Scientist: The target is an aminopyrimidine aminohydrolase from Bacillaceae, and the binder is a nanobody directed at a patch of its helices.
Target sequence: MKPSERLYQKAETIWHASFEHPFVQEIGQGTLDERKFRYFMVQDYLYLLDYAKLFAFGVTKADDEATMRQFANLLDGTMNTEMDLHRQYAAKFGITTDELAEAEQAPTTTAYTRYMLHASHNGGLGELMASLVPCAWGYHEIGKRLVEKYPDAVNHPLYGEWVKMYAGEEFAELADWAVNLMDRVMTGKPEADMKRYEEIFLTTSQYELMFWEAAYHQEDWPRFS
Starting nanobody: QVQLVESGGGSVQAGGSLRLSCAASGSTSIILSYGWFRQAPGKEREGVAALNKNSGNTYYADSVKGRFTVSLDNAKNTVYLQMNSLKPEDTALYYCAATNSSRYLFDNPNAYRYWGQGTQVTVSA
What does the site look like?

Colleague: It is rich in acidic residues, including target Asp76, Glu82, Glu169, Glu170 and Glu173, mixed with nonpolar ones such as Met165, Phe171 and Leu174. Numbering is sequential along each chain, with no antibody scheme. All structures and binding outcomes here are computed, not measured.

Scientist: Is the nanobody's Asp107→Tyr/Asn110→Ile/Arg113→Leu variant predicted to bind worse than the running best, our starting design?

Colleague: Yes, far worse. In the starting CDR3, Asp107 grazes target Lys164, Asn110 hydrogen-bonds to target Gln88, and Arg113 rests against target Asn80. The variant has no reliable placement, so its contacts are unknown. Trading these polar groups for greasier ones may suit their polar neighbours poorly.

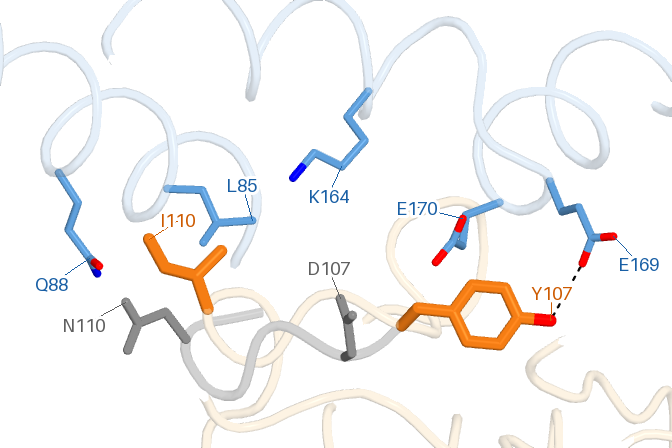
Asn110→Ile and Asp107→Tyr near target Gln88 and Lys164, with old side chains gray, new ones orange and target residues blue. Here and below, any dashes link polar atoms that lie close in one sampled model; only those that persist from model to model count as bonds in the text.

Scientist: Is Tyr59→Arg/Phe106→Leu favourable or unfavourable in the predictions?

Colleague: Strongly unfavourable, with no convincing complex. Tyr59 in CDR2 lies across target Glu169 and Glu170 and hydrogen-bonds to Glu173. Phe106 in CDR3 touches target Glu170 and makes a backbone hydrogen bond to it. Arginine offers complementary charge, but perhaps that cannot replace the flat aromatic surfaces.

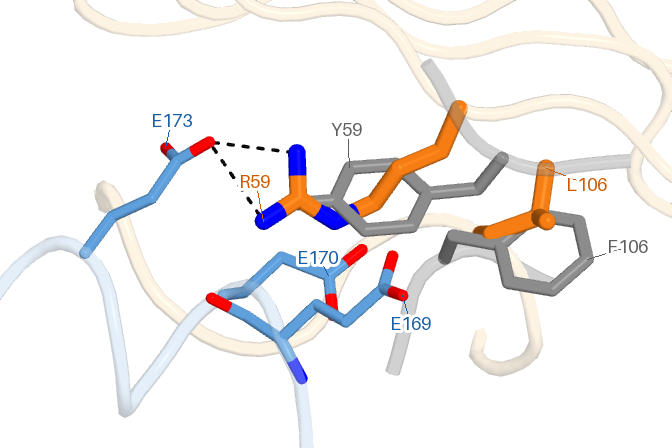
Tyr59→Arg and Phe106→Leu beside target Glu169, Glu170 and Glu173.

Scientist: Would Ser101→Arg/Arg103→Phe/Tyr104→Phe be preferred over the running best?

Colleague: No, the running best is predicted to bind far better. In CDR3, Ser101 sits against target Thr81, Arg103 forms a salt bridge with target Glu82 while touching Tyr166 and Phe171, and Tyr104 covers target Glu170. The variant finds no dependable position. Crowding at 101 is possible, but the mutations can't be separated.

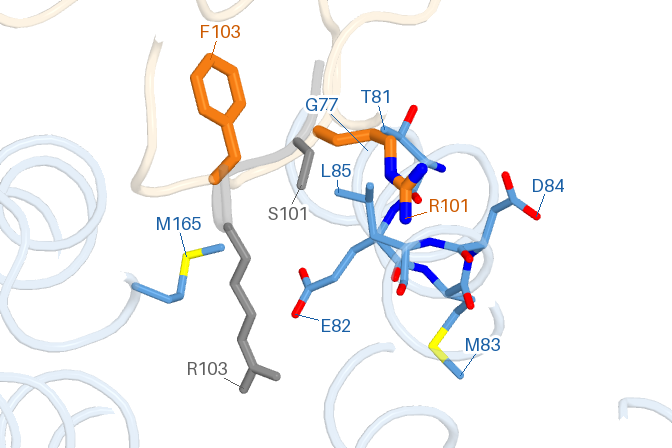
Arg103→Phe and Ser101→Arg laid onto the earlier design's pose, near target Thr81, Glu82 and Met165.

Scientist: Compared with the running best, does Ser29→Thr/Asn100→Arg/Phe106→His improve predicted binding?

Colleague: No, it declines sharply, and the docking is uncertain. Ser29 in CDR1 has a backbone hydrogen bond to target Asn73, which threonine could in principle keep. Asn100 in CDR3 hydrogen-bonds to target Asp76 and Thr81 while lying against Gly77, a fit arginine may be too long for. Histidine also puts a more polar ring by target Glu170.

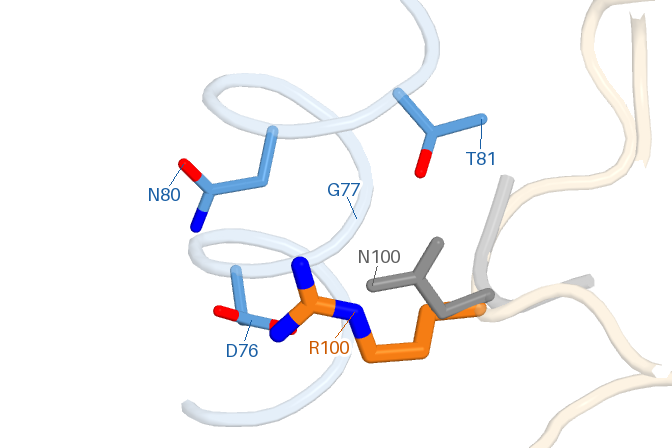
Asn100→Arg laid onto the earlier design's pose, near target Asp76, Gly77 and Thr81.

Scientist: Is modelled binding enhanced by Ile30→Trp/Asn54→Tyr/Ala111→Thr?

Colleague: No, greatly diminished. Ile30 in CDR1 only brushes target Asn73 and Asp76, Asn54 in CDR2 skims target Gln70, and Ala111 in CDR3 meets target Leu85. Every replacement is larger and may lack room, though without a trustworthy complex the cause stays open.

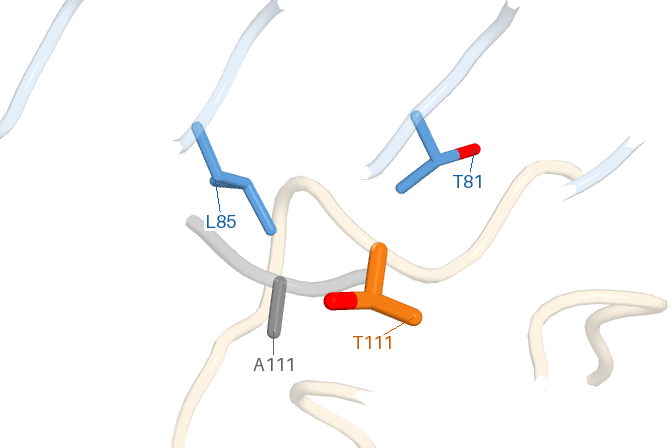
Ala111→Thr near target Thr81 and Leu85.

Scientist: Would Arg103→Ser/Phe106→Val/Asp107→Ile strengthen the predicted grip?

Colleague: No, it weakens it greatly, leaving no settled binding mode. Serine cannot match Arg103's reach to target Glu82, Tyr166 and Phe171, and valine offers target Glu170 less surface than Phe106. The binder also loses a negative charge near target Lys164. Lost packing is a plausible cause.

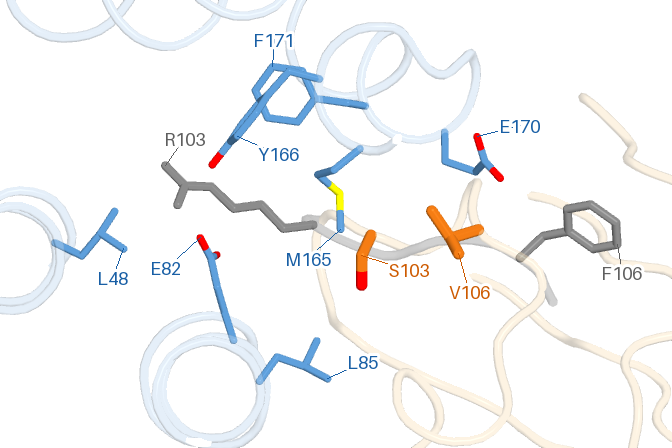
Arg103→Ser and Phe106→Val laid onto the earlier design's pose, near target Glu82, Tyr166, Glu170 and Phe171.

Scientist: Is Ile30→Leu/Ser101→Arg/Leu105→Thr expected to bind worse than the running best?

Colleague: Yes, much worse, and it cannot be placed with confidence. Leu105 in CDR3 nestles against target Lys164 and Met165, where threonine would supply less nonpolar surface. Arginine again replaces the small serine beside target Thr81. Either seems a likelier cause than the conservative swap at 30.

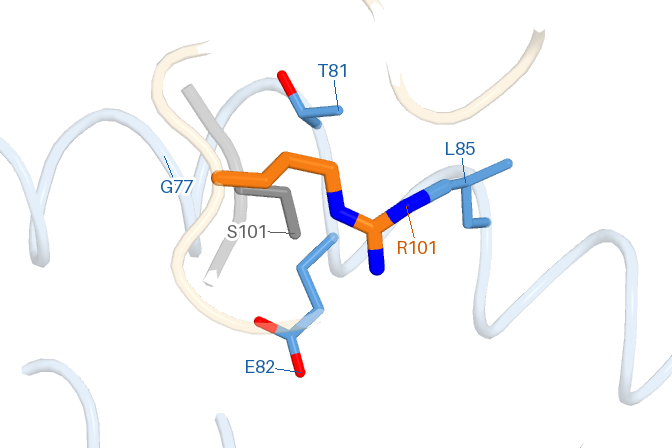
Ser101→Arg near target Gly77, Thr81, Glu82 and Leu85.

Scientist: Do the predictions make Asn100→Leu/Ser102→Ile favourable or unfavourable?

Colleague: Very unfavourable, with no credible docking. Leucine resembles asparagine in size but cannot form its side-chain hydrogen bonds to target Asp76 and Thr81. Ser102 in CDR3 touches target Leu174, so isoleucine suits the chemistry, though it may be too bulky.

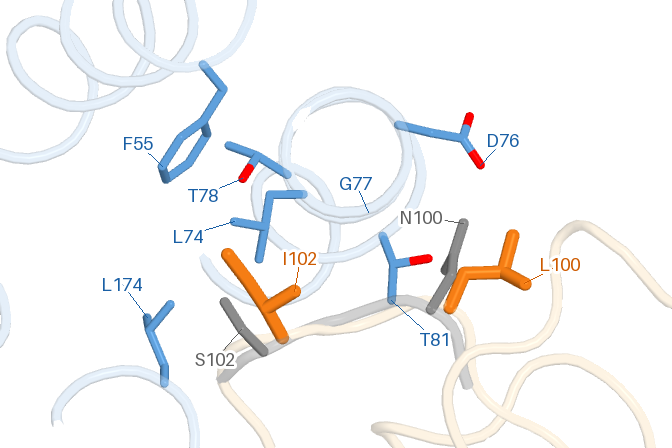
Ser102→Ile and Asn100→Leu near target Asp76, Thr81 and Leu174.

Scientist: Would Ile30→Ser/Tyr104→Trp be preferred for engaging the target?

Colleague: Yes, it is predicted to bind better and becomes the running best. Trp104 covers target Glu170 as tyrosine does, perhaps gaining from its broader ring. Ser30 still brushes target Asn73, while binder Arg103 stops packing against target Tyr166. The contacts don't show which mutation helps.

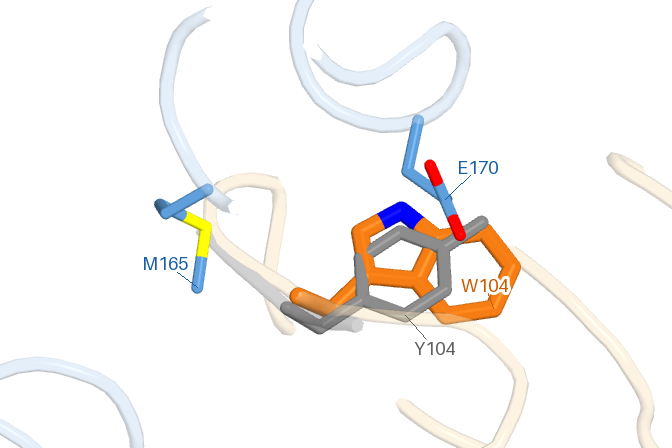
Tyr104→Trp beside target Met165 and Glu170.

Scientist: Against that running best, does Ser29→Tyr/Asn57→Arg/Arg103→Leu improve computed binding?

Colleague: Yes, it improves, and all three mutations carry forward. Tyr29 keeps the backbone hydrogen bond to target Asn73. In CDR2, Arg57 exchanges asparagine's hydrogen bond to target Glu173 for a salt bridge and also bonds to the backbone of target Glu169. Leu103 gives up the salt bridge to target Glu82 and a hydrogen bond to Tyr166, but fits against target Glu82, His86, Met165, Tyr166 and Phe171. That partly nonpolar pocket may prefer leucine, although the gain belongs to the set.

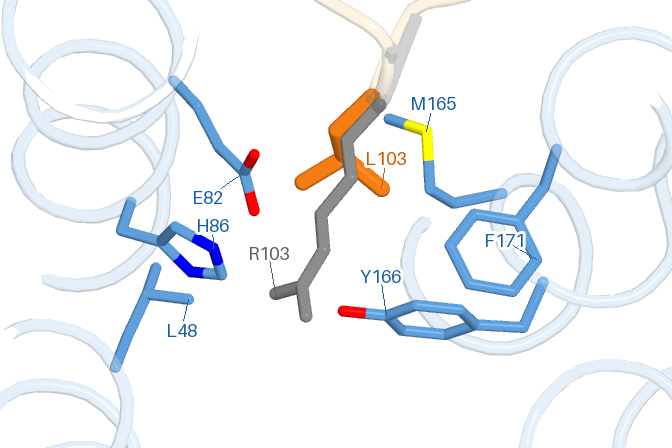
Arg103→Leu among target Glu82, His86, Met165, Tyr166 and Phe171.

Scientist: Is predicted binding enhanced by Ser30→Ala/Phe106→Tyr/Asn110→His?

Colleague: No, diminished. Ala30 still skims target Asn73 but not Asp76. Tyr106 keeps the backbone hydrogen bond to target Glu170 and adds packing there. His110 touches target Gln88 without asparagine's hydrogen bond, which may account for some of the decline.

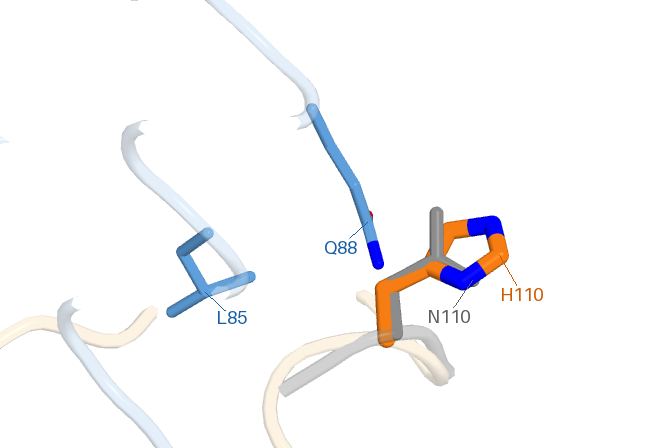
Asn110→His near target Leu85 and Gln88.

Scientist: Would Tyr59→Lys/Asn100→Leu/Arg113→Leu strengthen the modelled grip?

Colleague: No, it weakens it severely, and no reliable complex emerges. In the running best, Arg113 forms a salt bridge with target Asp76, which Asn100 also hydrogen-bonds. Leucines can offer neither, and Lys59 removes the ring lying over target Glu169 and Glu170. Several polar anchors probably go at once.

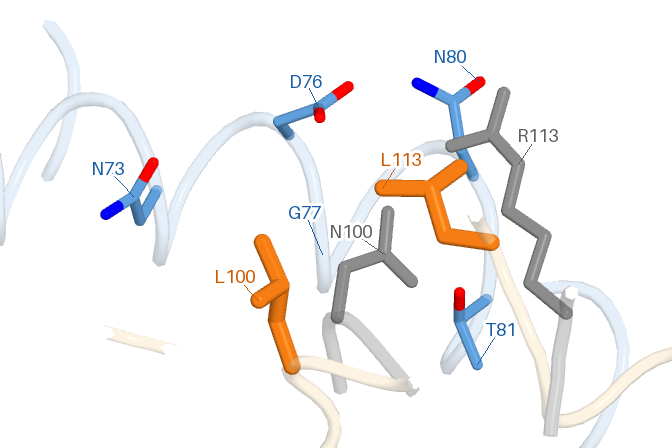
Asn100→Leu and Arg113→Leu near target Asp76, Asn80 and Thr81.

Scientist: Is Ile31→Val/Ser33→Ala/Ser102→Ala predicted to bind worse than the running best?

Colleague: No, better, and it becomes the running best. CDR1 positions 31 and 33 make no lasting target contact before or after. Ala102 stays against target Leu174, while binder Leu103 loses touch with target His86. Dropping a hydroxyl beside a leucine may help, as might subtle loop reshaping, but the contacts don't settle it.

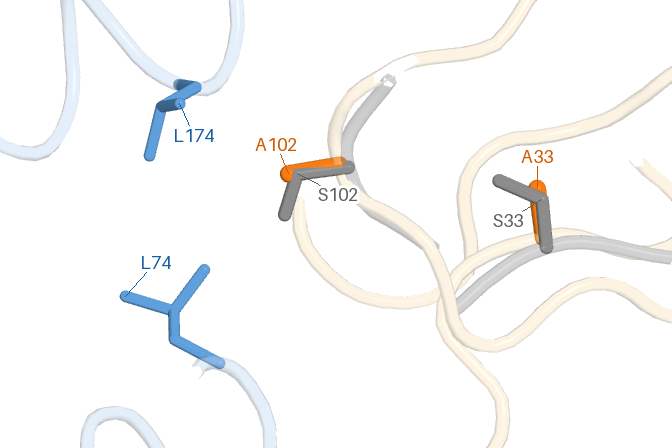
Ser102→Ala and Ser33→Ala, with target Leu74 and Leu174.

Scientist: Is Ser30→Gly/Ser55→Phe/Tyr59→Phe computed to be favourable or unfavourable?

Colleague: Strongly unfavourable. In CDR2, Ser55 and Tyr59 both hydrogen-bond to target Glu173. Phe55 has no persistent contact, and Phe59 still lies over target Glu169 and Glu170 but loses its hydrogen bond. Gly30 merely grazes target Asn73. The likeliest reading is that the carboxylate of target Glu173 needs those hydroxyls.

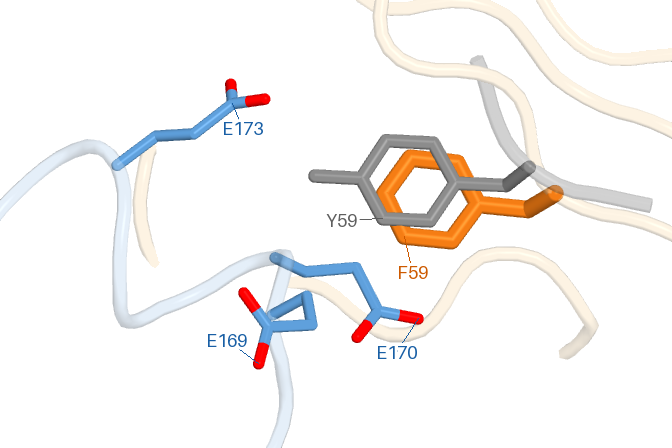
Tyr59→Phe beside target Glu169, Glu170 and Glu173.

Scientist: Would Asn100→Thr/Ala102→Ile/Asn110→Leu be preferred over the running best?

Colleague: No, the running best is expected to bind far better. Thr100 only brushes target Asn73 and Asp76, losing the hydrogen bonds to Asp76 and Thr81. Ile102 reaches target Leu74 as well as Leu174, but binder Leu103 loses target Tyr166. Position 110, now only loosely engaged, stays so as leucine. Added nonpolar contact apparently fails to repay the losses.

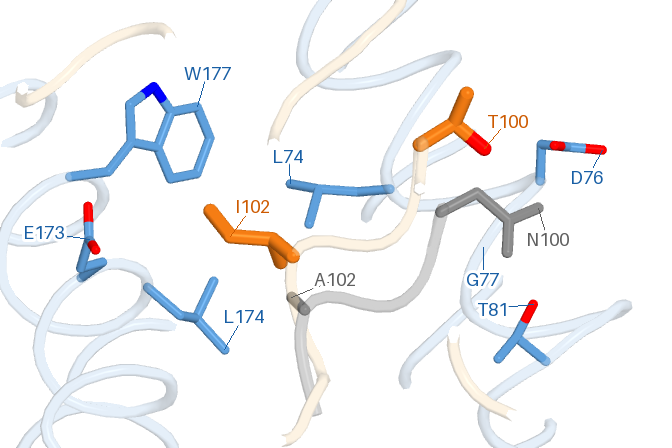
Ala102→Ile and Asn100→Thr near target Leu74, Asp76, Thr81 and Leu174.

Scientist: Relative to the running best, does Arg57→Met/Leu103→Lys/Trp104→Asn improve predicted binding?

Colleague: No, it drops steeply, with no dependable placement. Methionine cannot reproduce Arg57's hydrogen bond to the target Glu169 backbone, and asparagine lacks Trp104's broad face against target Glu170. Lysine brings charge near target Met165 and Phe171, but the starting design has arginine there, so charge alone is an unlikely explanation.

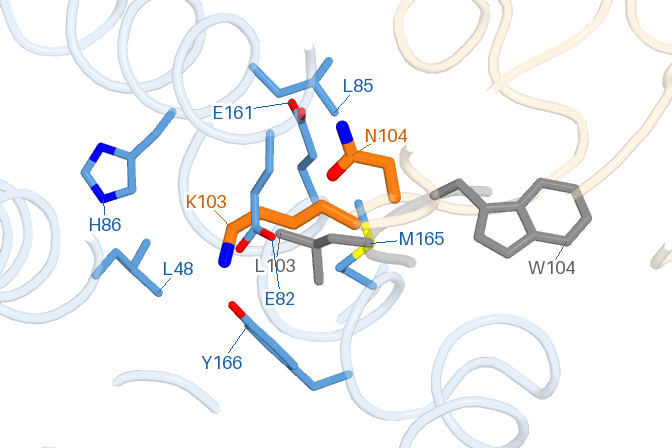
Leu103→Lys and Trp104→Asn laid onto the earlier design's pose, near target Glu82, Met165 and Tyr166.

Scientist: Is computed binding enhanced by Ser101→Met/Leu105→Tyr?

Colleague: No, much diminished, and the binder's position becomes uncertain. Ser101 sits against target Thr81, and Leu105 against target Lys164 and Met165. Both replacements are larger and might push CDR3 off the helices. That would fit the arginine variants at 101, though none isolates that position.

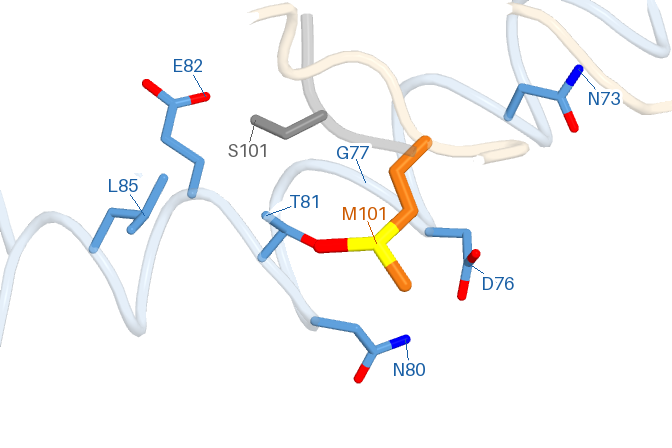
Ser101→Met near target Gly77, Thr81, Glu82 and Leu85.

Scientist: Which design is best overall?

Colleague: The one carrying Ser29→Tyr/Ile30→Ser/Ile31→Val/Ser33→Ala/Asn57→Arg/Ser102→Ala/Arg103→Leu/Tyr104→Trp. It has a confidently modelled interface and is predicted to bind far better than the start.
Final nanobody: QVQLVESGGGSVQAGGSLRLSCAASGSTYSVLAYGWFRQAPGKEREGVAALNKNSGRTYYADSVKGRFTVSLDNAKNTVYLQMNSLKPEDTALYYCAATNSALWLFDNPNAYRYWGQGTQVTVSA

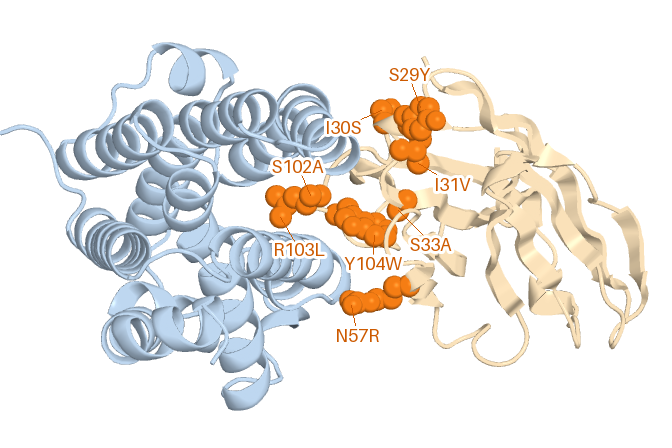
The final complex, with the target pale blue, the binder pale orange and side chains that differ from the start as orange spheres.

Scientist: So what does this target want from a binder?

Colleague: The predictions favour hydrogen-bond donors at its acidic residues and closely fitted packing between them. In CDR2, Asn52, Ser55 and Tyr59 hydrogen-bond to target Glu173, while Arg57 lies against it and bonds to the target Glu169 backbone. In CDR3, Asn100 links target Asp76 and Thr81.

Along the rest of that loop, they favour small residues at 101 and 102, against target Thr81 and Leu174, and leucines at 103 and 105, around target Met165. Aromatic Trp104 covers target Glu170, which Phe106 holds through a backbone hydrogen bond. At the edges, binder Tyr29 meets target Arg69 and Asn73, binder Asn54 bonds to target Gln70, and binder Arg113 rests on target Asn80.

They argue against removing the hydroxyls at 55 and 59, replacing Asn100, putting bulk at 101 or 102, or adding positive charge just because the site is acidic. Since every variant changes several residues, these preferences are inferences from combinations.